Substitutions in a minibinder against a Streptomyces immunity protein 35 domain

The starting design was a 64-residue minibinder that laid its β-strands and nearby loops across a largely nonpolar surface of its target. That target was an immunity protein 35 domain-containing protein from Streptomyces, and the sequence used may represent a single domain of it.

Target sequence: MTDREAAVRAVEEQLEREYREWRAAGVDAVRTMVVDVEPHELVWIVSCQSEEYVRTGDTAFLLVGGGPYLVDRVDGGLHRIGAVSAVTGAWEDDYRSRIRGLPVRTAVDELHDALRAVAAARGRLHAVRALRRKLPVLSPAEALAYVSGLTAGAVPPHLLEVATGELVEPLDPVCAVKTVRPGSSGRAR

Starting design: MSNQIWFKITKNGKDKKESYVEDSKFGTKVIIKAEIKDGILKVIIEKRKKNGEKETFIKEEKIK

Predicted structure:
């Protein structure tokens, strides 16, 4: 488990590394510091700001547009997200699936559970009608193939792509979680 | 650092700064504009996809 103070230390160390890297590359970088820590189910959300702005209140030194760091509450892994991901929350499912390896249910999974229940209770043709109400883009023949495949073990891939396209928004790459330093439990050193 | 940008803002009323973050892999651009007016910081975040789609997010906070 990674507590709040450990999360702050991890981010402070990273801010110092980034400052040194920018300076070494010839950039007149601004020193930044941690200014907020927000708890989340999976992570600590750690926000940063210019030291000069915090010290003086002079908006000439105010930094905008950066996204927060995320520190994993279990393994202490350090990650970062951009401003779009932070304001929309798009990072959350990406984090669950890609960083934590947790199952993420989509609207397609919900559809499949509902269709299986209808097929079991009322028969395959009722499930086909339910599917066509939810996904009217499917022809009667396609909807029948979908339900038949679902009950026999596999939805035809091209139909699954249609359902996914209708029900699930793809993650925009600008919203993806970027790993800065992997957690200690994930790798031995 | 495709999603990590920062810039300074001057206090001369209508001063604005723009910056880009671009994910060259898919051509998505993030444009961040900021202005300070009457003690309010307004940050406008535009996401522009390669296909022309735009989403806009606005954040405001008091700074004085």
């Amino acid at each position: 488990m990674t507590d709040r103070e450990a999360a702050v230390r991890a981010v402070e160390e990273q801010l110092e590394r980034e400052y040194r890297e920018w300076r070494a590359a010839g950039v007149d970088a601004v020193r930044t510091m941690v200014v907020d820590v927000e708890p989340h189910e999976l992570v600590w959300i750690v926000s940063c700001q210019s030291e000069e702005y915090v010290r003086t209140g002079d908006t000439a030194f105010l930094l905008v547009g950066g996204g927060p760091y995320l520190v994993d509450r279990v393994d202490g892994g350090l990650h970062r997200i951009g401003a779009v991901s932070a304001v929309t929350g798009a990072w959350e499912d990406d984090y669950r699936s890609r960083i934590r390896g947790l199952p993420v249910r989509t609207a397609v999974d919900e559809l499949h559970d509902a269709l299986r229940a209808v097929a079991a209770a009322r028969g395959r043709l009722h499930a086909v009608r339910a599917l066509r109400r939810k996904l009217p883009v499917l022809s009667p023949a396609e909807a029948l193939a979908y339900v038949s495949g679902l009950t026999a073990g596999a939805v035809p891939p091209h139909l699954l792509e249609v359902a996914t396209g209708e029900l699930v928004e793809p993650l925009d790459p600008v919203c993806a979680v970027k790993t800065v330093r992997p957690g200690s439990s994930g790798r031995a050193r | 650092m495709s999603n990590q940008i920062w810039f300074k803002i001057t206090k001369n009323g209508k001063d604005k700064k723009e910056s880009y973050v671009e994910d060259s892999k898919f051509g998505t651009k993030v444009i961040i504009k900021a202005e300070i007016k009457d003690g309010i910081l307004k940050v406008i975040i535009e996401k522009r996809k390669k296909n022309g789609e735009k989403e806009t997010f606005i954040k405001e906070e008091k700074i004085k």

All structures were computed, and every change in binding reflects a prediction about the modelled interface, not a measurement.

The binder covered three parts of the target. Binder W6, F7, K8, I9, K11, I32, A34, I36, L41 and V43 lay along the target segment from T59 to G65, with several converging on target V64. Binder V30, I45, K47, F57 and K59 met the helical target residues A83, V84, V87 and T88. Binder F26, T28, V30 and K47 covered target D172 to V174, where K47 formed a salt bridge with D172. Apart from these, binder M1 touched target W22. Each new design was made from the best one so far, called the parent.

1. Substituting K to I at position 8 left predicted binding about the same. In the binder's first strand, the lysine had rested against target A60 and F61, whereas isoleucine found no lasting partner. The lysine's contacts therefore appeared to be worth little, and the starting design remained the parent.

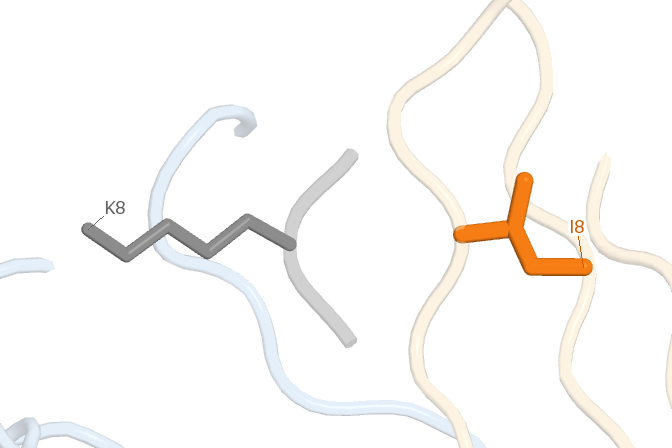
K to I at position 8, with the old binder laid onto the new pose, the old side chain gray and the new one orange; target residues, blue in other close-ups, were too distant to draw. Dashes in these pictures mark polar contacts in a single prediction; a bond that most other predictions lack is treated as absent in the text.

2. Together, K to E at position 14 and A to V at position 34 gave a predicted loss. Binder K14 had made no stable contact from its loop, while A34 had sat against target V64. The variant could not be placed reliably on the target. A branched valine may have crowded V64, or the charge reversal may have been unfavorable, but the two effects could not be separated. Neither substitution was kept.

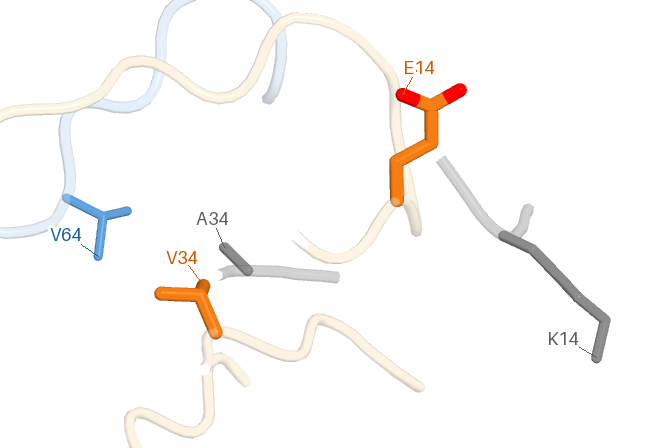
A to V at position 34 and K to E at position 14, with target V64.

3. The design with I to V at position 9 and D to P at position 23 was expected to hurt binding and was dropped. Binder I9 had leaned on target V64, and D23 had grazed target P173 and V174. The variant's placement was too uncertain to assign new contacts. Proline lacks a backbone amide hydrogen and could have disturbed the second strand, although this design did not isolate its effect.

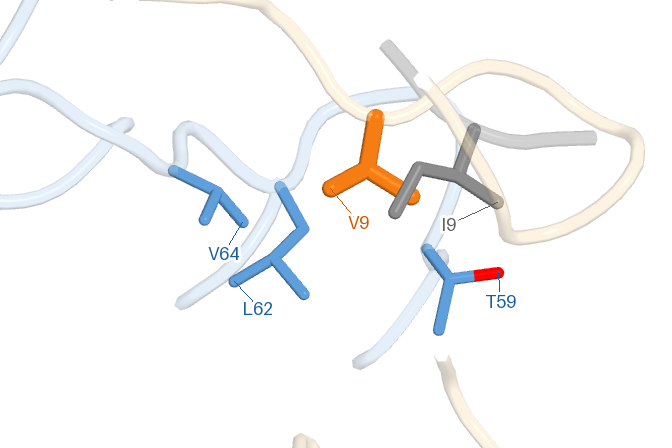
I to V at position 9, with target T59, L62 and V64.

4. A predicted gain followed from I to E at position 5. The isoleucine had only skimmed target V64, G65 and G66 from a binder loop, and glutamate kept just a light touch on G65. Binder V43 also lost its contact with target V64, so the contacts did not explain the gain. A charged side chain may simply have suited a position so little buried by the target. This design became the parent.

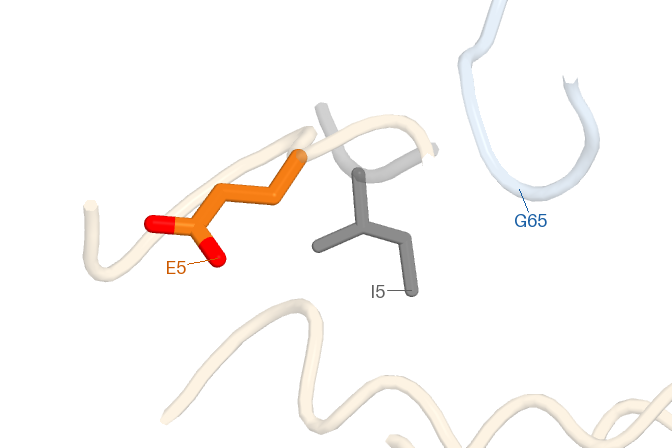
I to E at position 5, beside target G65.

5. Combining K to L at position 8 with T to W at position 28 produced a predicted loss. Binder K8 had only brushed target L62 and L63, but T28 had hydrogen-bonded to target D172 and fitted against both D172 and V174. No dependable pose emerged, and the parent was retained. Since position 8 had already tolerated isoleucine, the likelier cause was tryptophan, which replaced a small hydroxyl-bearing side chain with a bulky ring system.

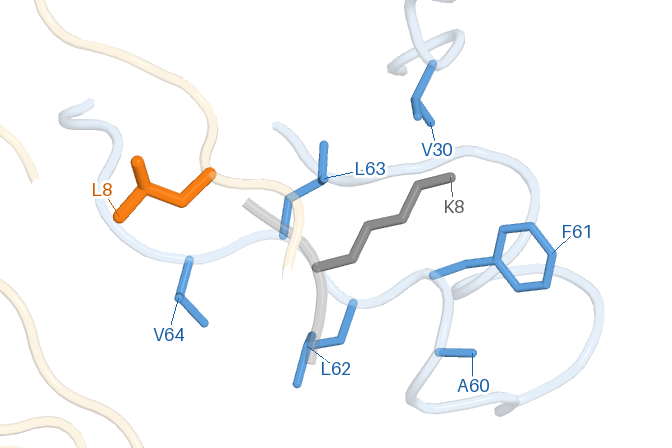
K to L at position 8, with the variant laid onto the parent's pose and target V30 and A60 to V64 drawn.

6. Changing F to Y at position 26 made no appreciable difference to the prediction. Both rings lay against target P173, a common pairing between aromatic side chains and proline. The added hydroxyl gained no hydrogen bond to the target, and phenylalanine stayed.

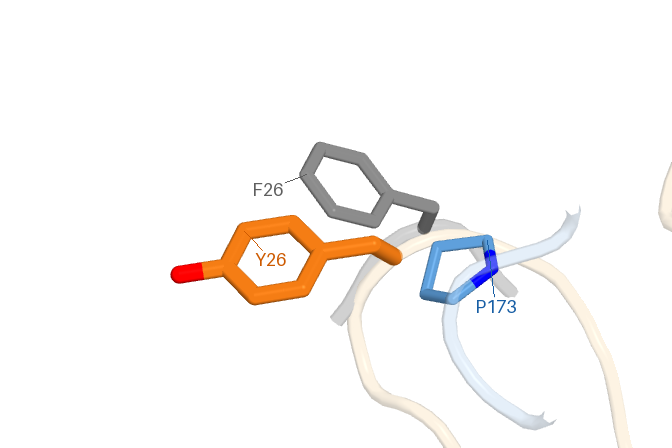
F to Y at position 26, with target P173.

7. The pairing of Q to M at position 4 and K to Y at position 47 was expected to help. Neither residue at position 4 engaged the target steadily. At position 47, tyrosine preserved the contacts with target V84 and D172, exchanged the salt bridge to D172 for a hydrogen bond, and also reached target V174. Binder F26 gained contact with D172 as well. Tyrosine plausibly suited an acid flanked by valines, offering both a hydroxyl and a broad nonpolar face, although it was not tested alone. Both substitutions passed into the new parent.

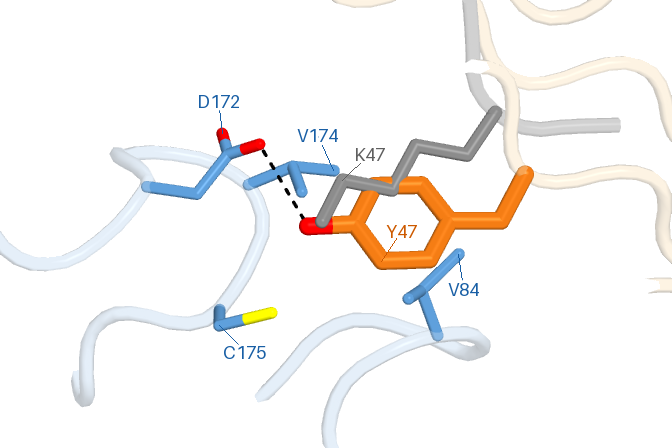
K to Y at position 47, with target V84, D172, V174 and C175.

8. W to Y at position 6, made alongside E to K at position 55, led to a predicted loss. Tryptophan had spanned target L63, V64 and G66; tyrosine gave up V64 and hydrogen-bonded to target R80. Position 55 lost its faint contact with target T88. Elsewhere, binder K49 formed a salt bridge with target E169, and binder K59 met target V87. These additions apparently did not offset the smaller ring, the charge reversal or both, and the design was set aside.

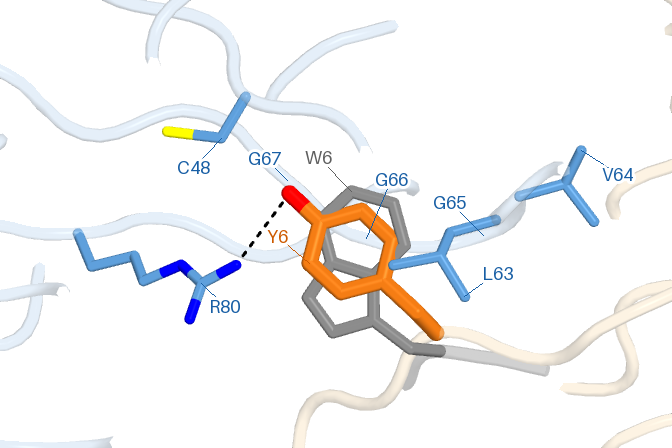
W to Y at position 6, with target C48, L63 to G67 and R80.

9. With D to L at position 23, predicted binding was essentially unchanged. Leucine kept the contact with target P173 and added V174. The binder shifted, bringing its F7 to target G65 and letting its K14 form a salt bridge with target D58 and a backbone hydrogen bond with target T59. In exchange, binder W6 left target G66 and binder F26 left target D172. The changes seemed to cancel, and the parent stood.

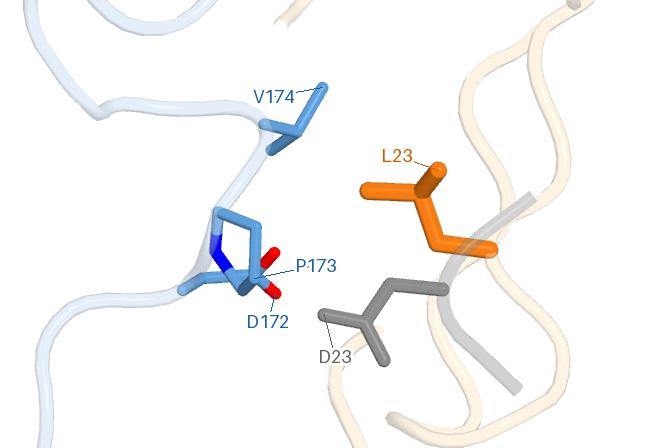
D to L at position 23, with target D172, P173 and V174.

10. The substitution of L to F at position 41 was expected to hurt. Phenylalanine met the same target residues as leucine, L62 and V64. Binder V43 regained target V64, but binder Y47 lost target V174. The larger, stiffer side chain may have fitted this aliphatic patch less well while reaching nothing new, and leucine was kept.

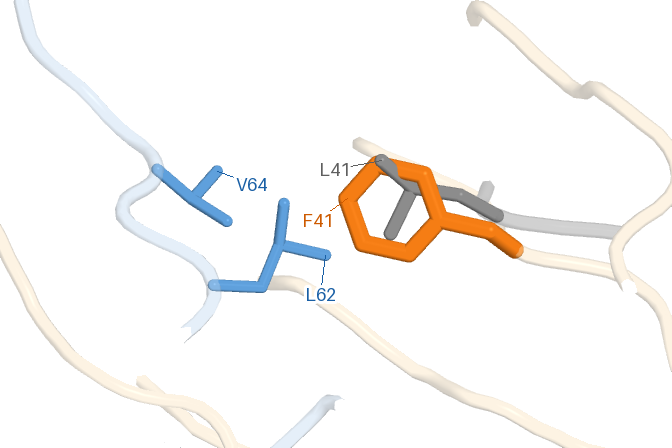
L to F at position 41, with target L62 and V64.

11. K to F at position 8 was neutral in the prediction. Where lysine had lightly touched target V30, A60, L62 and L63, phenylalanine settled against target V30, A60, F61 and L63. Once more binder V43 gained target V64 while binder Y47 lost target V174. Closer local packing thus brought no net benefit, perhaps because of that exchange, and the substitution was not adopted.

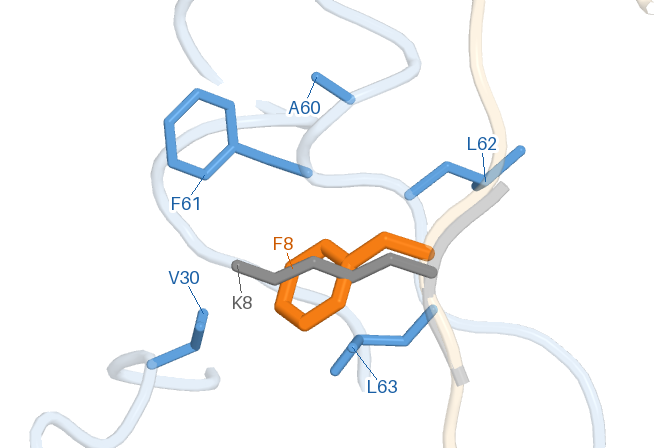
K to F at position 8, with target V30, A60, F61, L62 and L63.

12. Neither a gain nor a loss was predicted for W to I at position 6 with I to L at position 9. Isoleucine at position 6 held target L63 and G66 but not V64. Leucine at position 9 replaced glancing contacts with target T59, A60, L62 and V64 by a firmer one with L62, and binder Y47 lost target V174. An aromatic ring at position 6 seemed dispensable, at least in this combination. The parent did not change.

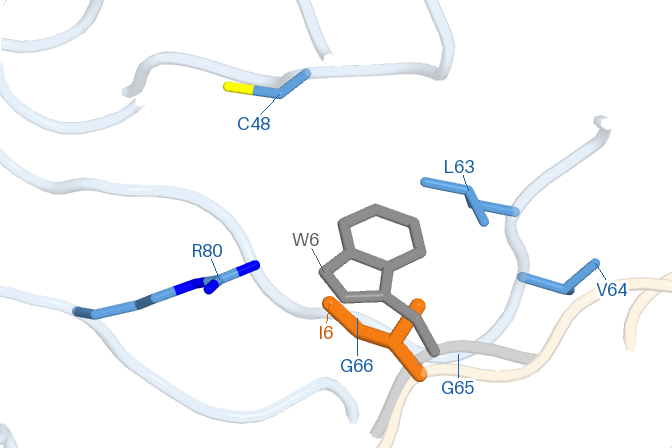
W to I at position 6, with target C48, L63 to G66 and R80.

13. On its own, I to V at position 9 yielded a predicted gain. The shorter side chain gave up the isoleucine's slight contacts and made no steady ones itself. The binder resettled, so that its K14 formed a salt bridge with target D58 and a backbone hydrogen bond with target T59, its F7 reached target G65, and its W6 left target G66. Removing one carbon may have permitted this seating, which resembled that of design 9 but preserved the contact of binder F26 with target D172. The result also pointed toward proline as the problem in design 3, though the parent had differed then. This design became the parent.

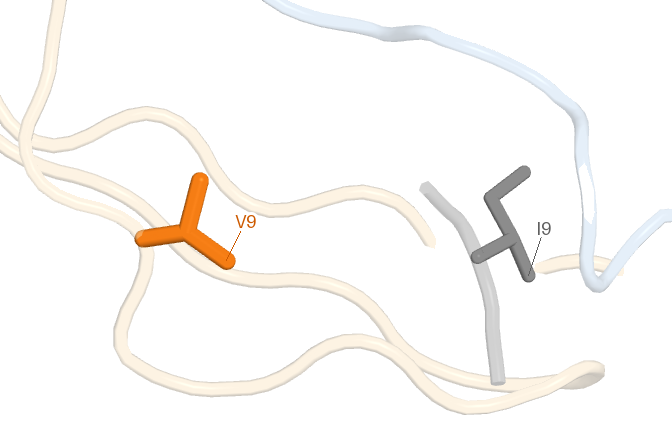
I to V at position 9, with the old binder laid onto the new pose and no target residue near enough to draw.

14. A predicted loss came from T to N at position 10. Neither side chain held a stable contact with the target, yet the binder moved. Its W6 returned to target L63, V64 and G66, while its K14 lost the salt bridge to target D58, the hydrogen bond to T59 and a contact with A60. Threonine favors β-strands more than asparagine does, so it may have helped to position the K14 loop. It was retained.

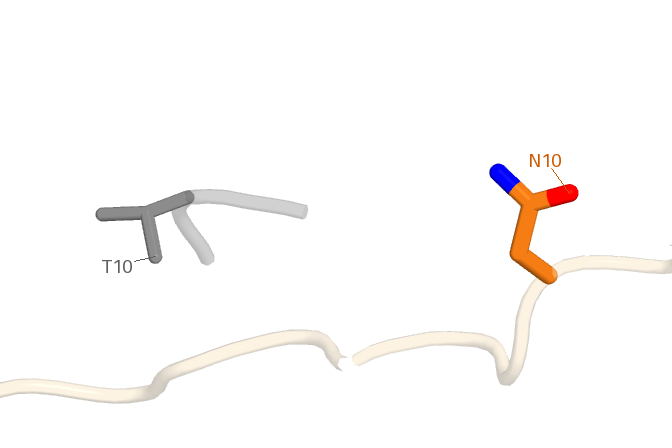
T to N at position 10, with the old binder laid onto the new pose; no target residue lay within drawing distance.

15. K to F at position 8 together with T to N at position 10 was expected to hurt. Neither position had engaged the target steadily in the parent. Now F8 lay against target V30, F61 and L63, and N10 touched and hydrogen-bonded to target T59. However, the binder shifted as in design 14, with the same contacts gained by W6 and lost by K14. The shared asparagine was the probable cause, and the design was discarded.

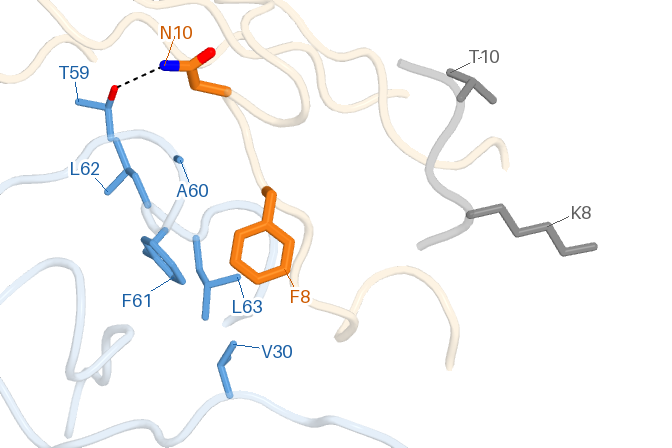
K to F at position 8 and T to N at position 10, with the old binder laid onto the new pose and target V30 and T59 to L63 drawn.

16. For F to Y at position 26 with R to T at position 48, the prediction was a loss. Phenylalanine had covered target P170, L171, D172 and P173, whereas tyrosine reached only the last two. Position 48 had no steady target contact before or after. The binder again shifted, restoring the W6 contacts and breaking those of K14. Tyrosine had been tolerated in design 6, so either its hydroxyl fitted the newer seating less well or the substitution at position 48 acted indirectly. Neither was kept.

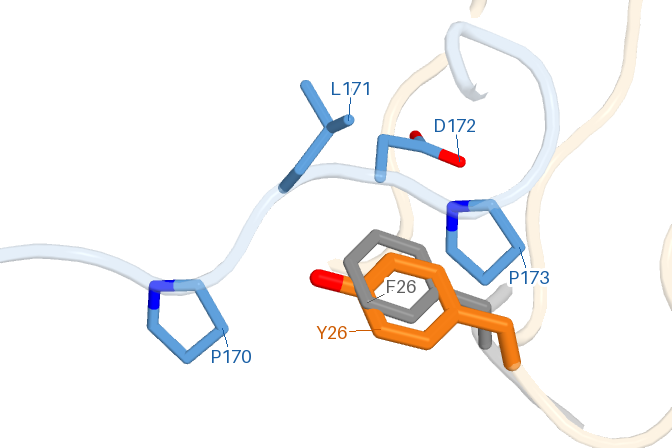
F to Y at position 26, with target P170, L171, D172 and P173.

The best design overall was design 13, which was predicted to bind far better than the start. It carried Q to M at position 4, I to E at position 5, I to V at position 9 and K to Y at position 47.

Final design: MSNMEWFKVTKNGKDKKESYVEDSKFGTKVIIKAEIKDGILKVIIEYRKKNGEKETFIKEEKIK

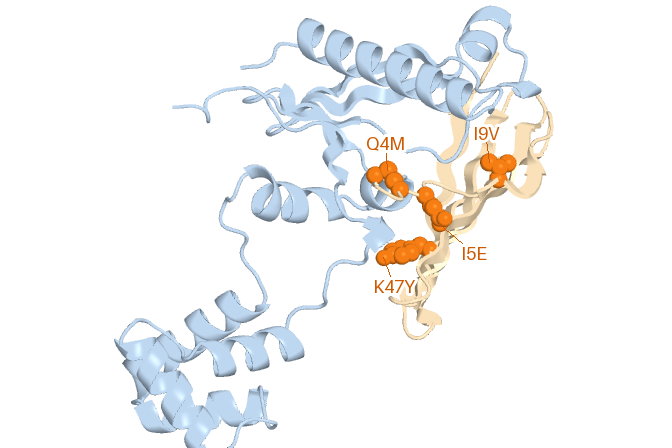
The final complex, with the target pale blue, the binder pale orange and the side chains that differ from the start as orange spheres.

The predictions favored a nonpolar binder face with polar groups placed at two target aspartates. At target D172, binder T28 and Y47 supplied hydrogen bonds while also touching target V174, and binder F26 lay along target P170 to P173. At target D58, binder K14 supplied a positive charge, with binder K17 hydrogen-bonding to the nearby backbone of target T59 and L62. The aliphatic binder residues A34, L41 and V43 covered target L62 and V64. Binder F7 and I32 met target G65, binder V30 met target V84 and V174, and binder F57 met target V87 and T88, although these four positions were never varied.

Around that face, the predictions preferred glutamate at position 5, valine at position 9 and threonine at position 10, and showed no benefit from a hydrophobic residue at position 8. They disfavored phenylalanine at position 41 and asparagine at position 10. Less certainly, because each came with a second substitution, they also argued against glutamate at position 14, proline at 23, tryptophan at 28 and valine at 34. Overall, they favored a seating that engaged target D58 and D172 together over additional contacts that came at the expense of binder K14.